Designing a minibinder against a Stomatobaculum nuclease-domain protein

The target was a Stomatobaculum protein containing a Phage-Barnase-EndoU-ColicinE5/D-RelE like nuclease 4 domain; the sequence used may represent only one domain.

Target sequence: MKISKKLATRVIVSCAKEYHNNLENRNLLIVFGSPSKPDFFETIFLPSNFLHLTGVGPVSDKIPSSNVFYQKAMNGILNSSDFTMAANGTTERKLSVLPWLTKVHFIAKMVGTYNPVQSMQYTEKLVGNTAGFLGFIFRNGFYIPNTALEEDIRNFSLYQPKKVLAIFRKPVDIGQYQELYYIAKGMDVNSIALPGNIKM

Starting binder, 79 residues: MSDEHNRKMFRFLLNFIDDMMDAIREDDDDPLDEDDEAELFELAMKLGRRVDMTPEQEAEFEAKVEELLEVVRRIRRRH

The two are predicted to dock like this:
């Protein structure tokens, strides 16, 4: 699929506004595996993480940091001259899935462990489905999103991905997860053995 | 996929297209040309393929996409 720089600018602006509304400065607790013995990990979505999901290259004279990129995009003042598109169609593939990735609970069906033999940007945890995923890397006590791909999560996972059971959300400055952001079909949230060190 | 989940995905899809129309209206100094319009249509259709739509939802989605393309054409005609 071809996406011109002008169209890409509008897509990025729209995605930044959705990122702001849904993810920015929030933690997600992603609970996966078996209800009686679940696994989990905590994420954080920072303003500076947004650029890396788009696949664009910022023009350094105009965009000195990933935070400046996000602020321009979120405020609707990003120009097509502020960035470059990747040569091999990578940016277009990322932008065609990014709208859905700003609503993580729509796509977060499975959790995988990144298979390092894939020879792509290093990541650790994958969250997504057969049509696209986010990759996360551990930094400063949380998993941060560092990549977005329009690919089948099973092809990039070391083992068979595990089912997402529930996702809880909170603002980063609040200690307790008070919002049930996603619950898997047929799952009773009260039947999930939540980790004792996570405040609810 | 559950009917409630599908309805939420469908609503998000329409809201995202509304976000795109707003972005296009706000940045009307450099209008999208006919090639950009064709690319926008293909992108909208690709996003919509992720939603398992009823016939009624398909009709609503097609009308929303046509509204989006009309915004692009109106802005272009002014320039």
């Amino acid at each position: 699929m071809k996406i011109s720089k002008k169209l890409a600018t509008r897509v990025i602006v729209s995605c930044a506004k959705e990122y702001h509304n849904n993810l920015e400065n929030r933690n997600l607790l992603i609970v996966f595996g078996s209800p009686s013995k679940p696994d989990f990990f905590e994420t954080i979505f920072l303003p500076s993480n947004f650029l890396h999901l788009t696949g664009v290259g910022p023009v350094s004279d105009k965009i000195p940091s990933s935070n400046v990129f996000y602020q321009k995009a979120m405020n609707g003042i990003l120009n097509s001259s502020d960035f470059t598109m990747a040569a091999n169609g990578t940016t277009e593939r990322k932008l065609s899935v990014l709208p859905w990735l700003t609503k993580v609970h729509f796509i977060a069906k499975m959790v995988g462990t990144y298979n390092p033999v894939q020879s792509m940007q290093y990541t650790e945890k994958l969250v997504g489905n057969t049509a696209g995923f986010l990759g996360f890397i551990f930094r400063n006590g949380f998993y941060i999103p560092n990549t977005a791909l329009e690919e089948d999560i099973r092809n990039f996972s070391l083992y068979q991905p595990k089912k997402v059971l529930a996702i809880f959300r909170k603002p980063v400055d609040i200690g307790q997860y008070q919002e049930l952001y996603y619950i898997a079909k047929g799952m009773d949230v009260n039947s999930i053995a939540l980790p004792g060190n996570i405040k609810m | 996929m559950s009917d409630e989940h599908n309805r939420k995905m469908f609503r998000f899809l329409l809201n995202f297209i509304d976000d795109m129309m707003d972005a296009i209206r706000e940045d009307d100094d450099d209008p999208l040309d006919e090639d950009d319009e064709a690319e926008l249509f293909e992108l909208a259709m690709k996003l919509g393929r992720r939603v398992d739509m009823t016939p009624e939802q398909e009709a609503e989605f097609e009308a929303k996409v046509e509204e989006l393309l009309e915004v692009v054409r109106r802005i272009r005609r002014r320039h």

The site ran from the target's basic N-terminal region, including Lys6 and Arg10, to a nonpolar patch around Pro99, Trp100 and Phe106. The binder covered it with its first two helices and their connecting loop. All structures and changes in binding were computed, not measured. Each variant was made by editing the incumbent, the best binder so far.

1. L47I likely made a poorer binder than the incumbent. In binder helix 2, Leu47 rested against target Pro99 and made a backbone hydrogen bond to Trp100. Isoleucine kept both and added packing on Trp100, but hydrogen bonds from binder Glu39 to target Ser4 and binder Lys46 to target Ser96 were lost. Branching near the backbone may have disturbed the helix's fit.

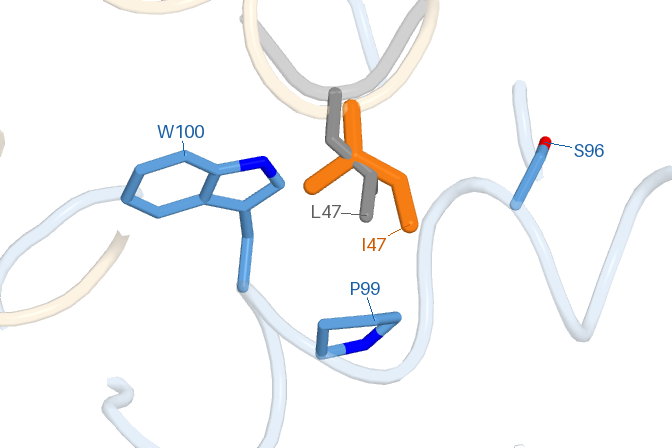
L47I, with the old side chain gray, the new one orange, and target Ser96, Pro99 and Trp100 blue. Each close-up shows one of several predicted models, with close polar atoms joined by dashes; the text goes by what most predictions agree on, which may be fewer bonds.

2. F12W/D30K was predicted to weaken binding greatly. In binder helix 1, Trp12 kept phenylalanine's packing on target Pro99, Trp100, Lys103 and Phe106 but left Glu18. In the loop, Lys30 exchanged aspartate's salt bridge with target Lys6 for a hydrogen bond to Asn79. Positive charge plausibly suited this basic region poorly, although neither edit was tested alone.

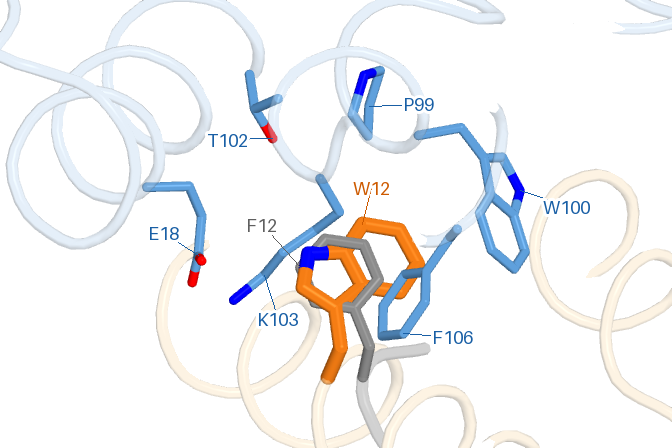
F12W beside target Glu18, Pro99, Trp100, Lys103 and Phe106.

3. The F16Q variant's modelled affinity was far lower than the incumbent's. Phe16, in binder helix 1, lay against target Ser14, Cys15 and Pro99. Glutamine retained only Pro99, adding a hydrogen bond to its backbone, while binder Phe12 and Met20 also lost packing. A polar amide apparently could not replace a ring spanning two target helices.

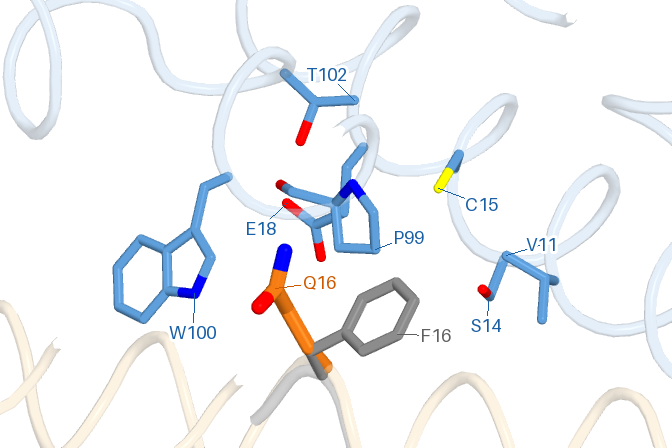
F16Q with target Ser14, Cys15 and Pro99.

4. With E39Q, predicted affinity improved, and this variant became the incumbent. In binder helix 2, glutamine preserved glutamate's packing on target Lys2 and Ile3 and its hydrogen bond to the Ser4 backbone, but dropped the other Ser4 contacts. The edit removed a charge without changing length; the contacts did not explain the gain.

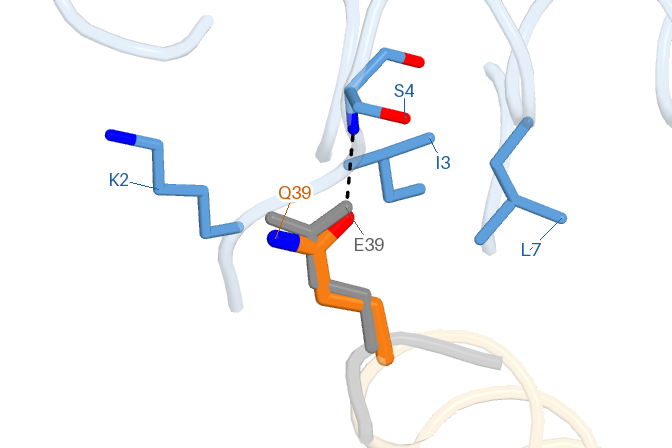
E39Q with target Lys2, Ile3, Ser4 and Leu7.

5. M9S/L47I likely gave a much poorer binder than the incumbent. Met9, in binder helix 1, touched target Trp100 and Phe106, whereas serine reached only Phe106. Binder Ile47 again added packing on target Trp100. That edit had already been unfavorable alone, and removing methionine's nonpolar surface may have compounded the cost.

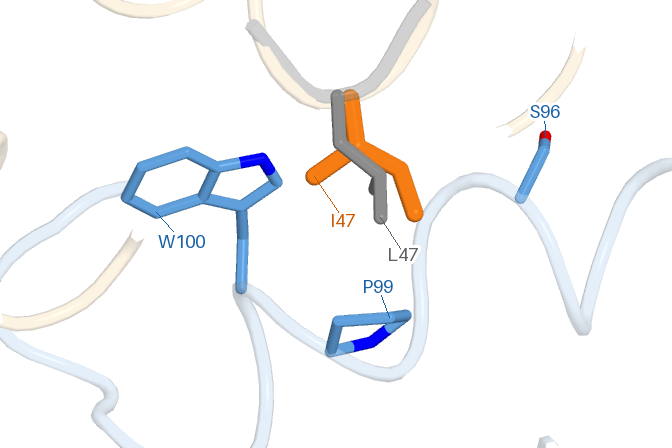
L47I near target Ser96, Pro99 and Trp100.

6. The computed effect of F12G/L13E was to weaken binding sharply. Binder Phe12 and Leu13 had both packed against target Trp100. Glycine now only grazed target Lys103, glutamate scarcely reached Trp100 and Lys103, and the binder shifted position. Stripping nonpolar cover from this patch probably hurt, and glycine may also have destabilized helix 1.

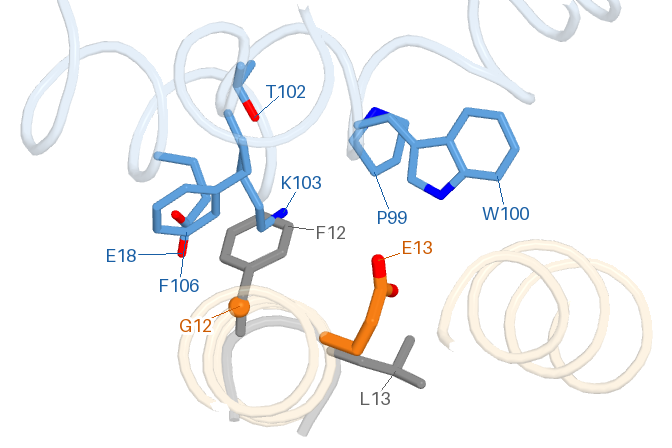
F12G/L13E with target Pro99, Trp100, Lys103 and Phe106.

7. For L13I, expected affinity was far below the incumbent's. Both leucine and isoleucine packed against target Trp100, so the contacts offered no explanation. Isoleucine has the same volume but branches closer to the backbone and favors helices less, either of which might have mattered in binder helix 1.

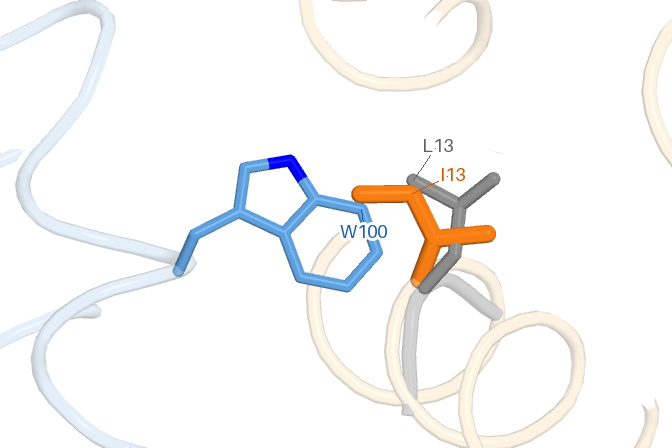
L13I beside target Trp100.

8. H5D/K46H improved predicted affinity, and both edits were carried forward. In binder helix 1, Asp5 gave up histidine's contact with target Phe106. In helix 2, His46 stayed against target Met1 and Ser96, lost the Ser96 hydrogen bond, and replaced lysine's salt bridge to Glu150 with packing and a hydrogen bond. The compact ring may have fitted better, but neither edit was isolated.

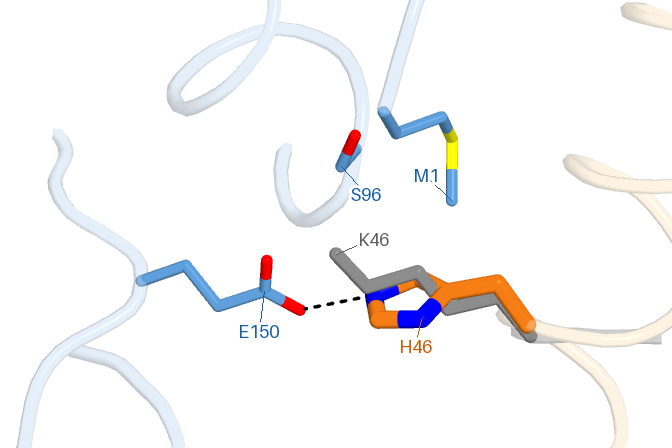
K46H with target Met1, Ser96 and Glu150.

9. P31S/L32F/Q39D likely produced a far poorer binder than the incumbent. In the binder's loop, Ser31 added a hydrogen bond to target Lys6, but Phe32 lost leucine's packing on target Lys6 and Arg10. Binder Asp39, shorter than glutamine, no longer reached target Ile3 or the Ser4 backbone. These losses presumably outweighed the new bond.

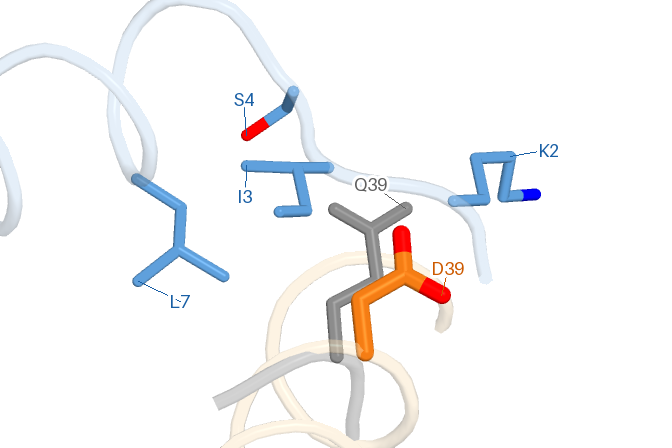
Q39D beside target Lys2, Ile3 and Ser4.

10. M9V/F12H/M20V was predicted to weaken binding. Along binder helix 1, Val9 retained target Trp100 and Phe106, while His12 left target Glu18 and traded packing on Pro99 for a hydrogen bond to its backbone. Binder Val20 lost methionine's packing on target Arg10, Val11 and Ser14. Its shorter reach was one possible cause.

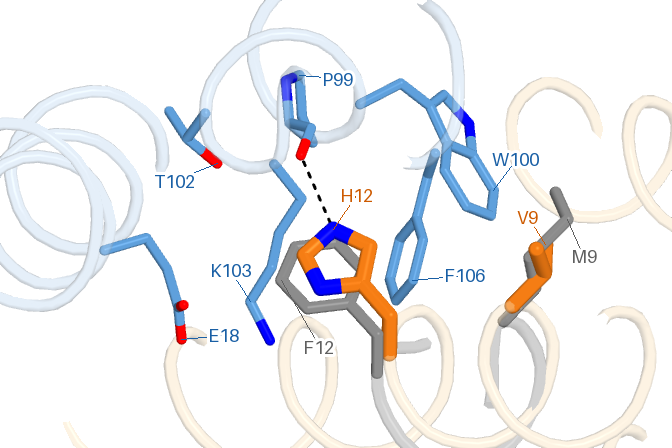
F12H and M9V with target Pro99, Trp100, Lys103 and Phe106.

11. The F12A/N15D/D52N variant's modelled affinity was about the same as that of the incumbent, which stayed. Binder Ala12 touched only target Lys103 and Phe106, and binder Asp15 lost asparagine's hydrogen bond to target Glu18. Binder loop position 52 made no lasting contact either way. The result suggested that position 12 did not require an aromatic ring.

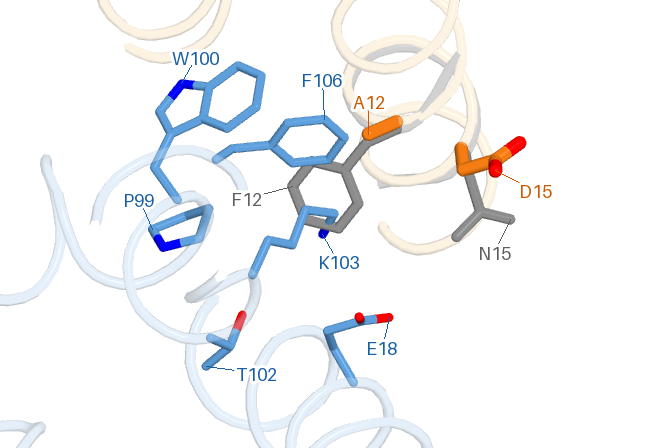
F12A/N15D with target Glu18, Lys103 and Phe106.

12. With P31E/E42N/R50F, computed affinity diminished. Binder position 31 kept its backbone hydrogen bond to target Lys6, and position 42 still only brushed target Met1. In binder helix 2, Phe50 added target Val97 to arginine's packing partners, Trp100 and Ala131, but could not hydrogen-bond to the Ala131 backbone. That loss may have contributed, alongside reduced packing by binder Phe16 and Met20.

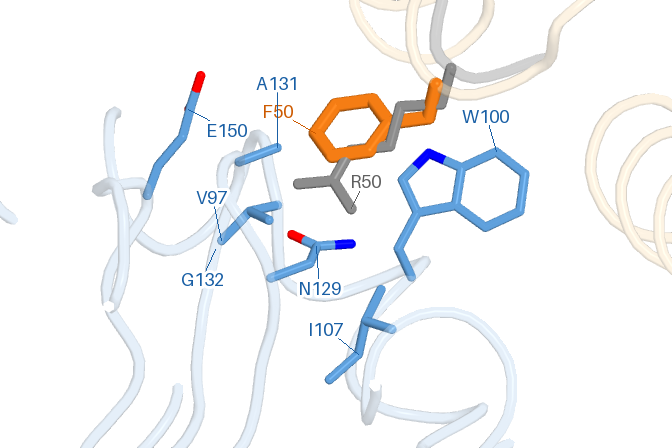
R50F with target Val97, Trp100, Ala131 and Glu150.

13. L47M likely made a poorer binder than the incumbent. Methionine kept target Pro99 and added packing on Trp100, but lost the backbone hydrogen bond to Trp100. Binder Phe16 also came away from target Ser14 and Cys15, and binder Phe12 from target Glu18. In this background, the longer side chain may have unsettled helix 1.

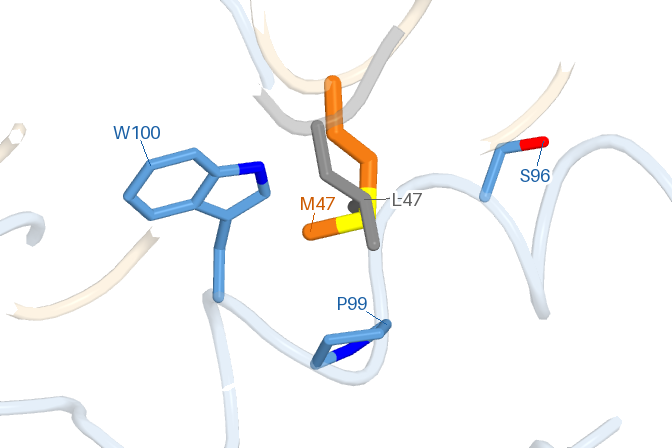
L47M with target Ser96, Pro99 and Trp100.

14. F12I/D19S/D27N was predicted to strengthen binding, and this variant became the incumbent. Binder Ile12 kept only target Trp100 and Lys103 among phenylalanine's partners. Binder Ser19 hydrogen-bonded to target Ser14 and removed a negative charge near target Glu18. In the loop, Asn27 lost aspartate's salt bridge to target Arg10 but retained the packing and backbone hydrogen bond. Relief of charge repulsion was a plausible benefit, though the edits were not separated.

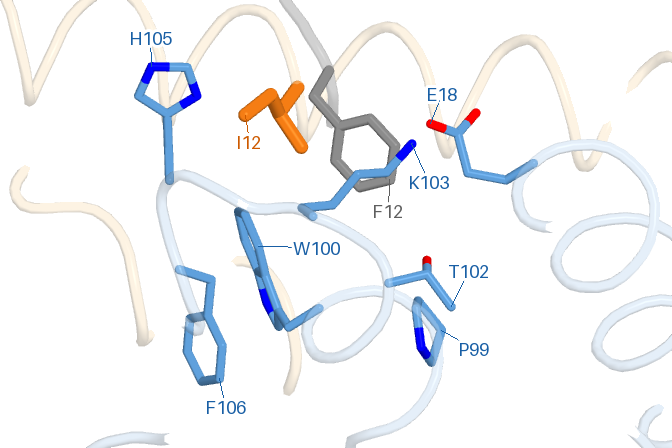
F12I with target Trp100, Lys103, His105 and Phe106.

15. For D30L/Q39T, expected affinity was lower than the incumbent's. Binder Leu30 still lay against target Lys6 but could form no salt bridge. Binder Thr39 touched target Met1, Ile3 and Leu7, giving up glutamine's contact with Lys2 and hydrogen bond to the Ser4 backbone. The new packing apparently did not repay the lost polar interactions.

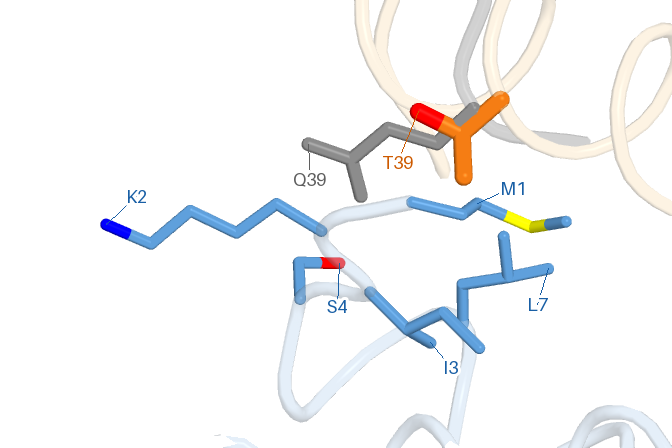
Q39T with target Met1, Lys2, Ile3, Ser4 and Leu7.

16. D36E/L47M/R50K roughly retained predicted affinity and was not adopted. In binder helix 2, the longer Glu36 kept a hydrogen bond to target Ser4 and gained a salt bridge to Lys6. Binder Met47 traded its backbone hydrogen bond for wider packing. Binder Lys50 preserved arginine's contact with target Trp100 and salt bridge to Glu150 but left Phe106 and Ala131. Gains and losses may have cancelled.

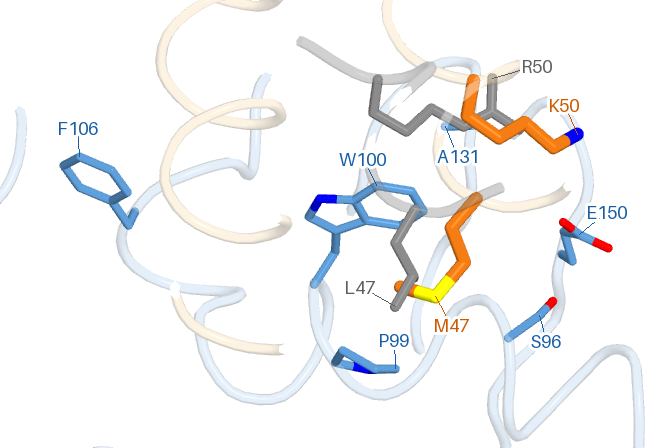
R50K and L47M with target Pro99, Trp100, Ala131 and Glu150.

17. N15E/L47M was likely on par with the incumbent, which was kept. Binder Asn15 had no stable target contact by this stage, whereas glutamate formed a salt bridge with target Lys103. Binder Met47 again gained packing on target Trp100 and lost the backbone hydrogen bond. Either the new bridge or the altered helix 1 might have offset methionine's earlier cost.

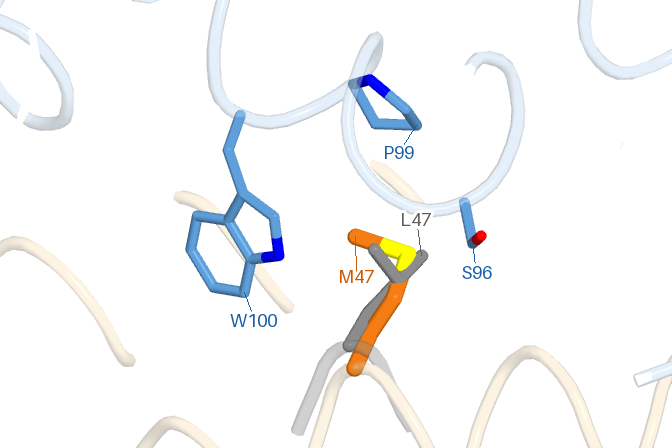
L47M beside target Ser96, Pro99 and Trp100.

The best design was variant 14, which carried H5D/F12I/D19S/D27N/E39Q/K46H and was predicted to bind far better than the start, with a confidently modelled interface.

Final sequence: MSDEDNRKMFRILLNFIDSMMDAIRENDDDPLDEDDEAQLFELAMHLGRRVDMTPEQEAEFEAKVEELLEVVRRIRRRH

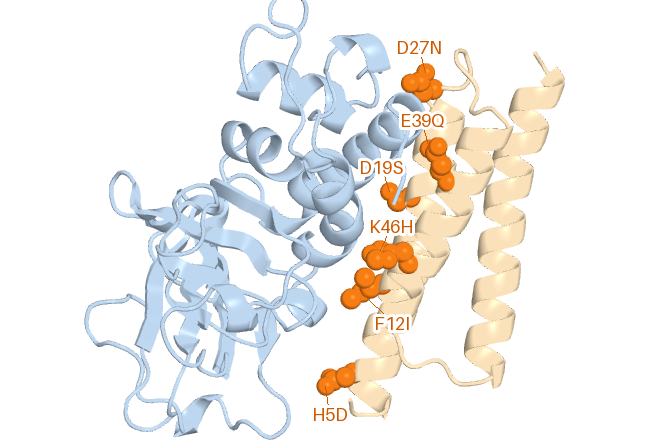
The final complex, with the target pale blue, the binder pale orange and side chains changed from the start as orange spheres.

Against this target, the predictions favored nonpolar cover over its Pro99 and Trp100, supplied by binder Met9, Leu13, Phe16 and Leu47. Single edits gave the clearest support for the ring at 16 and for leucine over isoleucine at 13 and 47; methionine at 47 never brought a gain. Binder position 12 was more tolerant, accepting alanine or isoleucine alongside other edits.

Around that core, the predictions favored binder Gln39 beside the target's Ser4 backbone. With less certainty, because edits came together, they favored His46 and a positive residue at 50 facing target Glu150, neutral Ser19 near target Glu18, acidic Asp30 against target Lys6, and aliphatic Met20 and Leu32 along target Arg10. They argued against shrinking the binder's core while making it polar, removing the loop's negative charge at 30, and assuming that a side chain of equal size would fit equally well.